The starting design is a 114-residue nanobody modelled against a PH domain-containing protein from Hirschia, whose sequence here may represent a single domain. Structures and outcomes alike are computed, with nothing measured in a laboratory.

Target: MPKADMELDRWLKGLTQIIGEVLWRDWDPMDINEDPTSIDVYDPLVPGILRLLLNDAEPSEVADHLWKLEEEDLKLSVSQADTVDAANMLVNETHIYMDEHPQPNTYK

Starting design: QVQLVESGGGLVQAEGSLRLSCLVSGDLFVPAILGWYRQAPGKQREFVARIAILDITSYADSVRGRFTISKDNSKKTLYLQMGSLQPEDTAVYYCRLLLKGTYWGQGTQVTVSS

The predicted pose of the binder on its target:
Amino acid sequence: MPKADMELDRWLKGLTQIIGEVLWRDWDPMDINEDPTSIDVYDPLVPGILRLLLNDAEPSEVADHLWKLEEEDLKLSVSQADTVDAANMLVNETHIYMDEHPQPNTYK
Amino acid sequence: QVQLVESGGGLVQAEGSLRLSCLVSGDLFVPAILGWYRQAPGKQREFVARIAILDITSYADSVRGRFTISKDNSKKTLYLQMGSLQPEDTAVYYCRLLLKGTYWGQGTQVTVSS
């Protein structure tokens, strides 16, 4: 791969890892994160959330997405306050990541 | 309030087949992550197979291609179809449910003779 594409891949993997950590540590609608063997449980949901965050979604848009995942895909009843808190954390952690690690300029 | 009861274990000759069942009581079956683990004498419990969120299945490398995990939501039953069994598959097999904690069954013994 070209060096610029490798740099972007590395950057995206870093953000992907942060999103996965927030989902497991701080969202955790299944209430399973006391079991360390569950650390990868929410990983299938990361790509959709990453897309929102890369498109600069507002916290309310992220919360709506999480709410749909909870109701439709996970079939769980979850407090809206908890969902809003998780959405805010995803946006905040993404902003911290982007401030510390500027997205590589790879449009060619 | 979740109880898991495994069944279907037993003695089988190498290259044989066995189907394990795990009956789950309560309302948590459909949204839960369900899996099978096993523990051979003197070894740590190890992952075998899992049905995760979005019904994504995963398998340990040692059983891929030989074992198939499945479930029946109407019967609240998780299955493990085990084929091409080898002596090293001998273990106590445990059903696991992951939702609002981790729940284990009591296990069912599978013994594969040469």

Residues are numbered sequentially along each chain, not by an antibody scheme. All three binding loops meet the target. In CDR1, Val30 lies against target Lys75, Pro31 against target Leu76, and Ile33 against target Met30 and Val41. In CDR2, Ile53 nestles among target Val41, Pro44, Leu45 and Leu74, while Leu54 touches target Asp73, Ile56 touches target Pro44, and Arg50 forms a salt bridge with target Asp40.

In CDR3, Leu98 rests on target Ile32 and Leu99 on target Met30. Binder Arg96 forms a salt bridge with target Asp35 and a hydrogen bond to target Thr37. Further hydrogen bonds join binder Thr102 to target Asp35, and the backbone of binder Lys100 to that of target Met30.

Each candidate is made from, and compared with, the best design so far, called the incumbent.

## Candidate 1: L98I

With L98I in CDR3, the modelled interface deteriorates sharply. Leu98 lies against target Ile32 in the incumbent, but the candidate cannot be placed reliably on the target. Isoleucine is as large and nonpolar as leucine but branches nearer the backbone, which suggests that shape matters here.

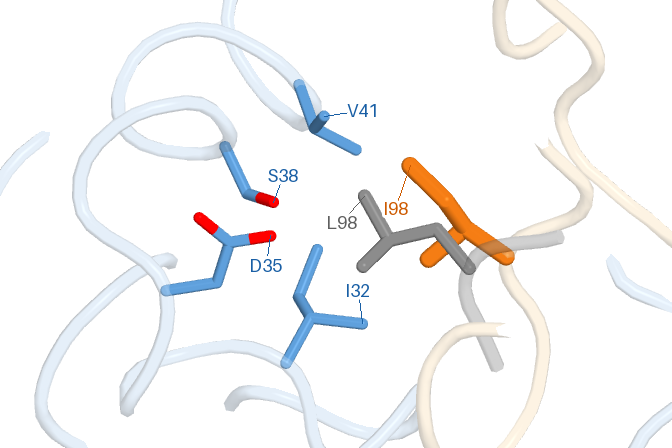
L98I beside target Ile32, Asp35, Ser38 and Val41, with the old side chain gray, the new one orange and target residues blue. Each close-up shows one of several predicted models, with close polar atoms joined by dashes; the discussion ignores those that don't recur across predictions.

## Candidate 2: I33Y, L54M, G101K

Combining I33Y, L54M and G101K brings a large predicted loss. In the incumbent, Ile33 contacts target Met30 and Val41, Leu54 contacts target Asp73, and Gly101 grazes target Asp31 and Ile32. No dependable arrangement emerges for the candidate. The bulkier tyrosine or lysine might crowd the interface, but the three effects cannot be separated.

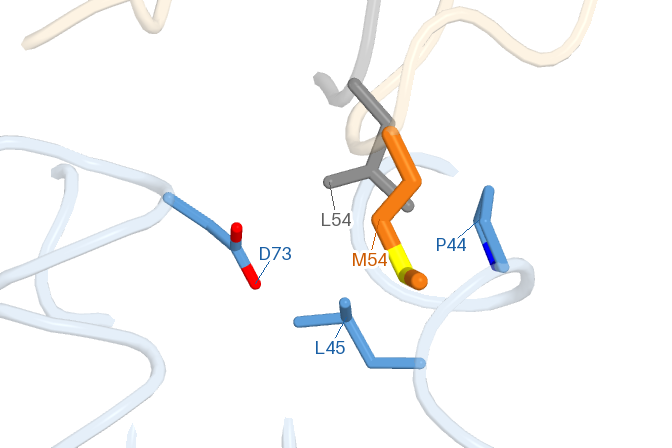
L54M with target Pro44, Leu45 and Asp73.

## Candidate 3: P31E, I33S, G101N

The candidate carrying P31E, I33S and G101N ranks far lower. Its position on the target is uncertain, so only the old contacts offer clues. Binder Pro31 and Ile33 cover target Leu76, Met30 and Val41, a nonpolar surface that glutamate and serine would probably suit poorly. Replacing the flexible Gly101 in CDR3 may also contribute.

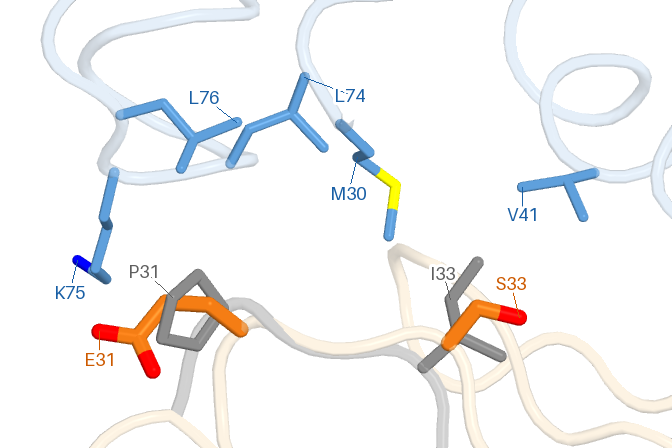
P31E and I33S with target Met30, Val41, Leu74, Lys75 and Leu76.

## Candidate 4: L99K

The CDR3 substitution L99K is predicted to diminish binding greatly. Leu99 sits against target Met30, whereas the lysine variant has no trustworthy placement. A plausible cause is the cost of drawing a charged group out of water and into nonpolar surroundings.

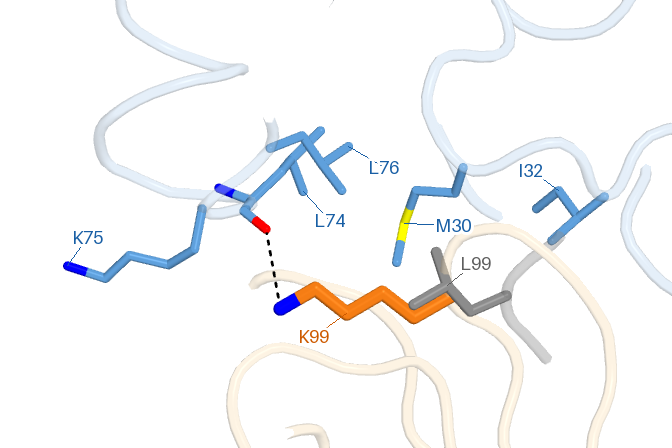
L99K among target Met30, Ile32, Leu74, Lys75 and Leu76.

## Candidate 5: L98Y

With L98Y, the nanobody is expected to be a much weaker binder. The modelled complex is too uncertain to show what replaces the contact with target Ile32. Since both an isomer of leucine and a larger aromatic residue fare badly, this site seems to need a close steric fit.

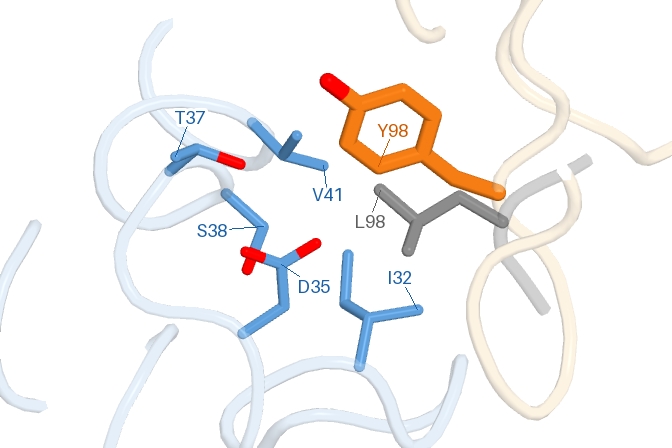
L98Y near target Ile32, Asp35, Thr37, Ser38 and Val41.

## Candidate 6: S58K

The modelled interface improves with S58K in CDR2. Ser58 has no consistent partner, but the longer, positive lysine reaches target Asp40 and forms a salt bridge alongside that of binder Arg50. This added charge pairing is the likely benefit.

Other contacts shift too. Binder Arg50 gains a hydrogen bond to the backbone of target Thr37, while binder Ile53 and Leu99 reach target Met30 and Leu76, respectively. The binder gives up the Ile53 contact with target Pro44, and the hydrogen bonds from Arg96 to target Thr37 and from Thr102 to target Asp35. S58K is carried forward.

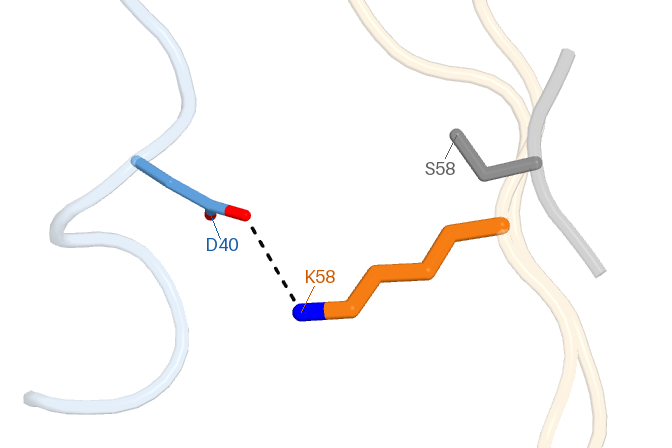
S58K beside target Asp40.

## Candidate 7: L54I

L54I ranks far lower than the new incumbent. Leu54 in CDR2 touches target Asp73, and the isoleucine variant settles into no convincing binding mode. Branching next to the backbone could disturb the loop, although the old contact alone does not explain so large an effect.

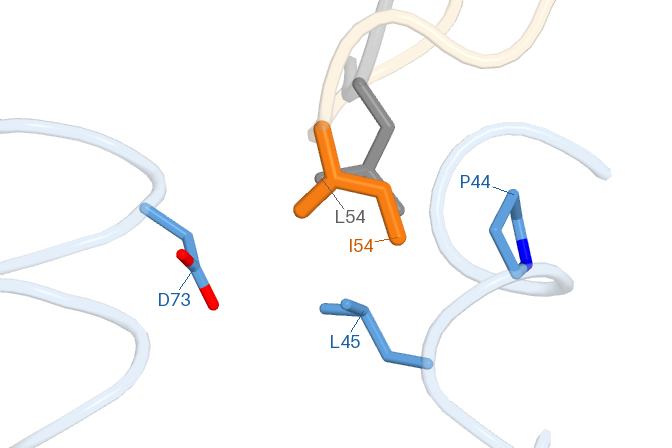
L54I with target Pro44, Leu45 and Asp73.

## Candidate 8: L99I

Predicted binding is essentially unchanged by L99I. Where Leu99 lies against target Met30 and Leu76, isoleucine only brushes these and target Ile32, and binder Lys100 loses a contact with target Asp31. Taken with L99K, this suggests that the position tolerates looser packing better than it tolerates charge. The incumbent keeps leucine.

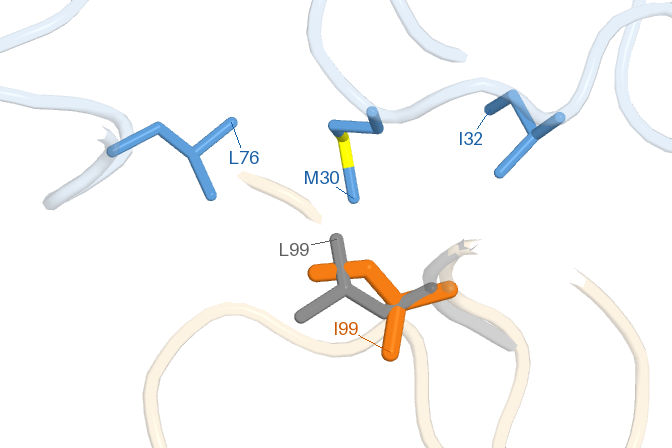
L99I beside target Met30, Ile32 and Leu76.

## Candidate 9: R50D, L99I, G101T

Together, R50D, L99I and G101T give a predicted loss. Replacing binder Arg50 removes its salt bridge with target Asp40 and its hydrogen bond to the backbone of target Thr37. Neither Asp50 nor Thr101 of the binder finds a lasting partner, and Ile99 again makes only glancing contacts. Elsewhere, binder Ile53 trades target Met30 for Pro44, and binder Val30 and Leu54 pick up contacts with target Lys75 and Leu45, respectively.

Because L99I alone is neutral, the charge reversal near an acidic target residue is a reasonable suspect, though it is not separated from G101T.

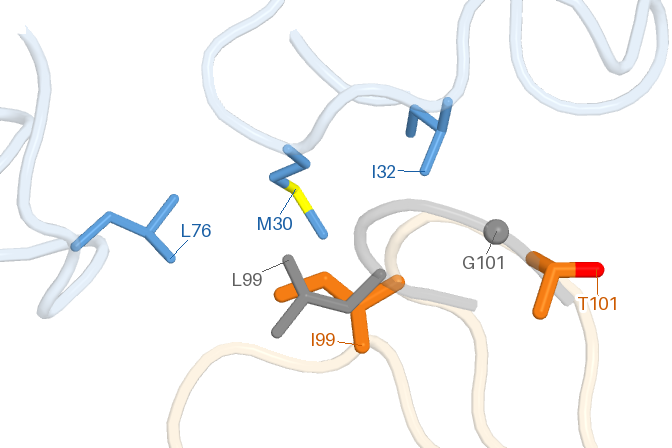
L99I and G101T with target Met30, Ile32 and Leu76.

## Candidate 10: A32S, R96F, K100I

Under A32S, R96F and K100I, the modelled interface deteriorates severely, leaving no reliable complex to inspect. In the incumbent, Ala32 skims target Met30, Arg96 pairs with target Asp35, and Lys100 touches target Asp31 while bonding to the backbone of target Met30. Removing two positive charges beside acidic residues is probably costly, but no single substitution can be blamed.

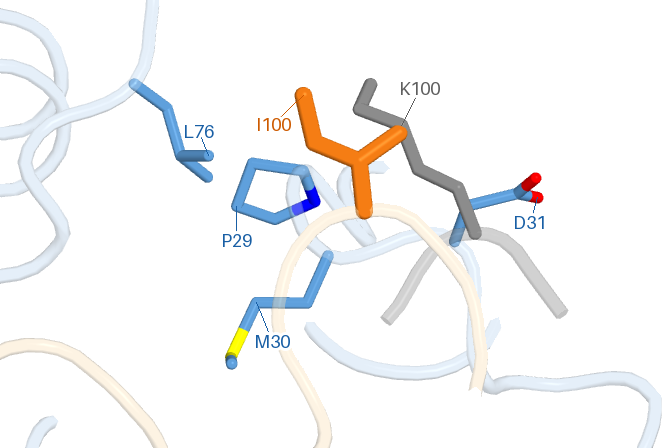
K100I near target Pro29, Met30, Asp31 and Leu76.

## Candidate 11: I33V

I33V in CDR1 is predicted to boost binding. Valine, one carbon smaller, keeps the contact with target Val41 but gives up target Met30, and binder Leu99 loses its contact with target Leu76. These losses do not explain the result; perhaps the smaller nonpolar side chain fits with less strain. I33V joins S58K in the incumbent.

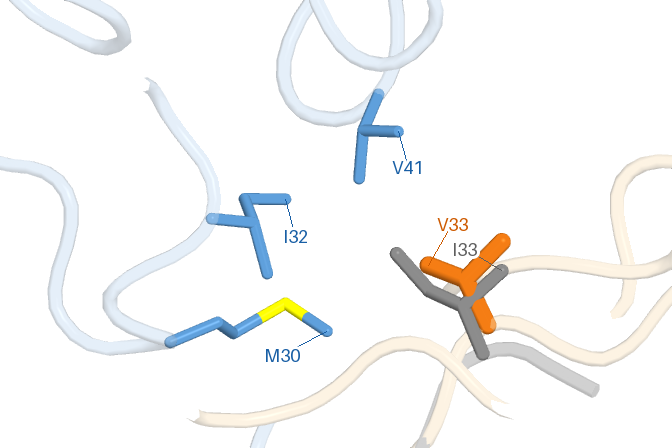
I33V with target Met30, Ile32 and Val41.

## Candidate 12: V30E, I56V, K100R

The combination of V30E, I56V and K100R yields a predicted gain. Binder Glu30 still lies against target Lys75, with no salt bridge modelled despite the opposite charges, and binder Val56 still touches target Pro44. Arg100 in CDR3 retains the backbone bond to target Met30 and the contact with target Asp31, and adds hydrogen bonds to the backbones of target Pro29 and Ser77. Binder Pro31 also reaches target Leu74, and binder Leu99 regains target Leu76.

Arginine's guanidinium group can donate hydrogen bonds in several directions, making it an attractive explanation, but the gain belongs to the set. All three substitutions are carried forward.

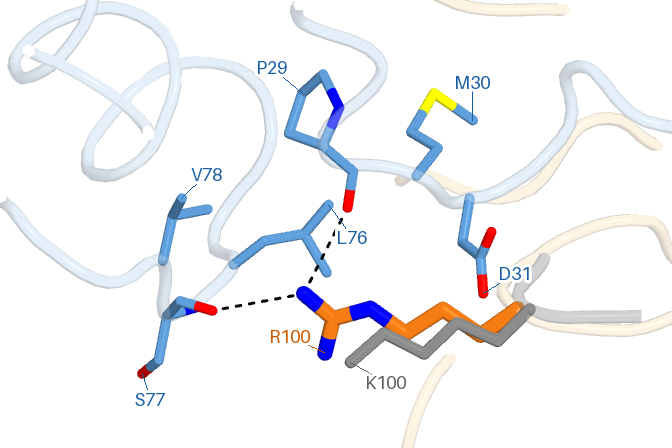
K100R among target Pro29, Met30, Asp31, Leu76, Ser77 and Val78.

## Candidate 13: I53L, L54A, R100Y

With I53L, L54A and R100Y, the candidate is expected to be a far weaker binder. Leu53 meets the same target residues as the incumbent's isoleucine: Met30, Val41, Tyr42, Leu45 and Leu74. Binder Ala54 rests on target Pro44, which the leucine only grazes. Binder Tyr100 keeps the backbone bond to target Met30 and lies against target Met30, Asp31 and Leu76, but lacks the bonds to target Pro29 and Ser77. Their loss may contribute, as may altered shape in CDR2.

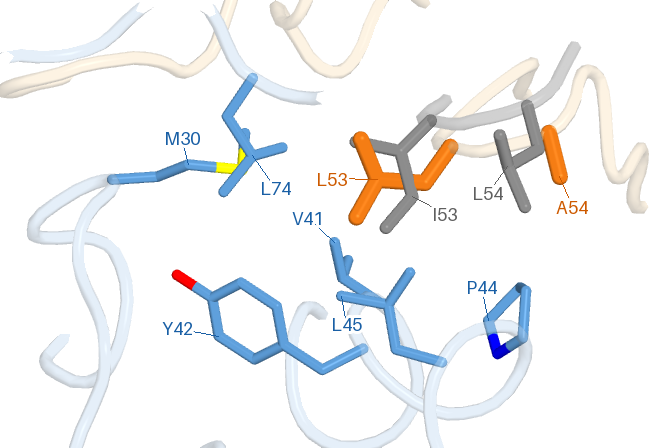
I53L and L54A with target Met30, Val41, Tyr42, Pro44, Leu45 and Leu74.

## Candidate 14: I53H

A large predicted loss follows I53H. Histidine hydrogen-bonds to the backbone of target Asp73 and touches target Asp73 and Leu74, but abandons target Met30, Val41, Tyr42 and Leu45. Binder Pro31 loses target Leu74, while binder Arg96 recovers its hydrogen bond to target Thr37. The new polar contacts apparently cannot repay the lost hydrophobic burial.

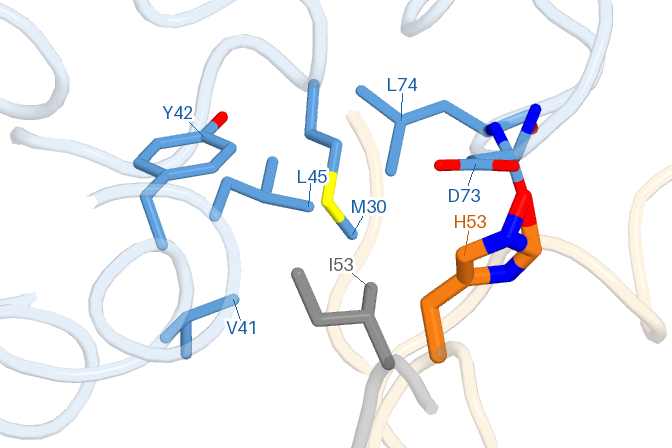
I53H with target Met30, Val41, Tyr42, Leu45, Asp73 and Leu74.

## Candidate 15: R100L

R100L is predicted to diminish binding. Leucine touches target Met30 and preserves the backbone bond to it, which needs no side-chain donor. However, the hydrogen bonds to target Pro29 and Ser77 disappear, along with the contact to target Asp31. This single substitution supports the inference that arginine's polar end is useful here.

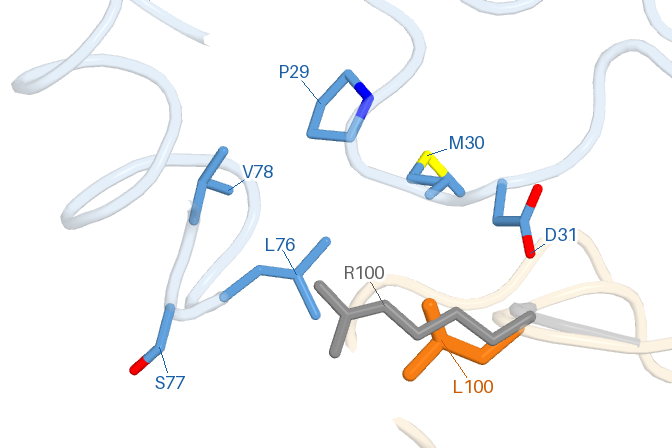
R100L among target Pro29, Met30, Asp31, Leu76, Ser77 and Val78.

## Candidate 16: I53F

The I53F candidate ranks lower than the incumbent. Phenylalanine, like isoleucine, contacts target Met30, Val41, Tyr42, Leu45 and Leu74, so the partners alone do not explain the decline. Its flat ring may fit less snugly, while its nonpolar character may be why it fares better than histidine.

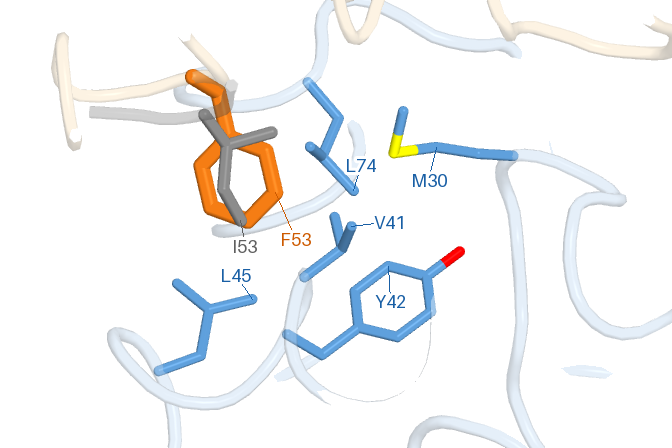
I53F with target Met30, Val41, Tyr42, Leu45 and Leu74.

## The resulting design

Candidate 12 is the best overall and ranks far higher than the starting design. It carries V30E, I33V, I56V, S58K and K100R.

Final design: QVQLVESGGGLVQAEGSLRLSCLVSGDLFEPAVLGWYRQAPGKQREFVARIAILDVTKYADSVRGRFTISKDNSKKTLYLQMGSLQPEDTAVYYCRLLLRGTYWGQGTQVTVSS

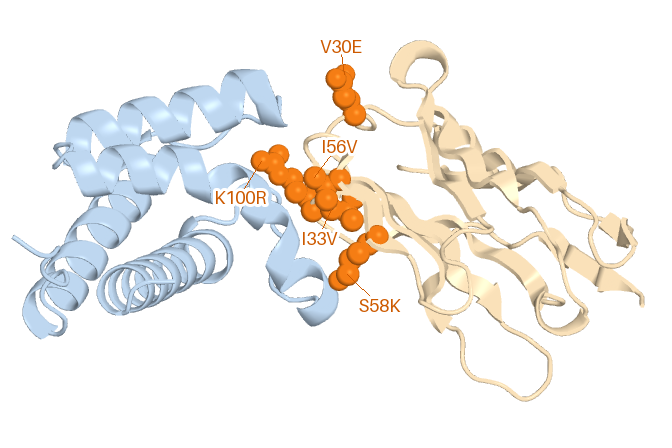
The final complex, with the target pale blue, the binder pale orange and side chains that differ from the start as orange spheres.

The predictions favor a binder with closely fitted aliphatic side chains over the target's nonpolar surface. On the binder, that means isoleucine at 53 for the cluster of target Met30, Val41, Tyr42, Leu45 and Leu74, valine at 33 for target Val41, and leucine at 98 for target Ile32. Binder position 99 accepts leucine or isoleucine near target Met30 and Leu76, whereas 54 prefers leucine to isoleucine.

Around this core, they favor positive side chains on the binder: Arg50 and Lys58 for target Asp40, Arg96 for target Asp35, and Arg100 for the backbones of target Pro29 and Ser77. Single substitutions support the choices at 58 and 100, while the case for 50 and 96 rests on contacts and combined changes.

The predictions argue against stripping away those positive charges, placing lysine at binder position 99, or introducing rings at 53 or 98. They also caution against treating leucine and isoleucine as interchangeable, since the same swap that is neutral at binder position 99 brings a large predicted loss at 54 and 98.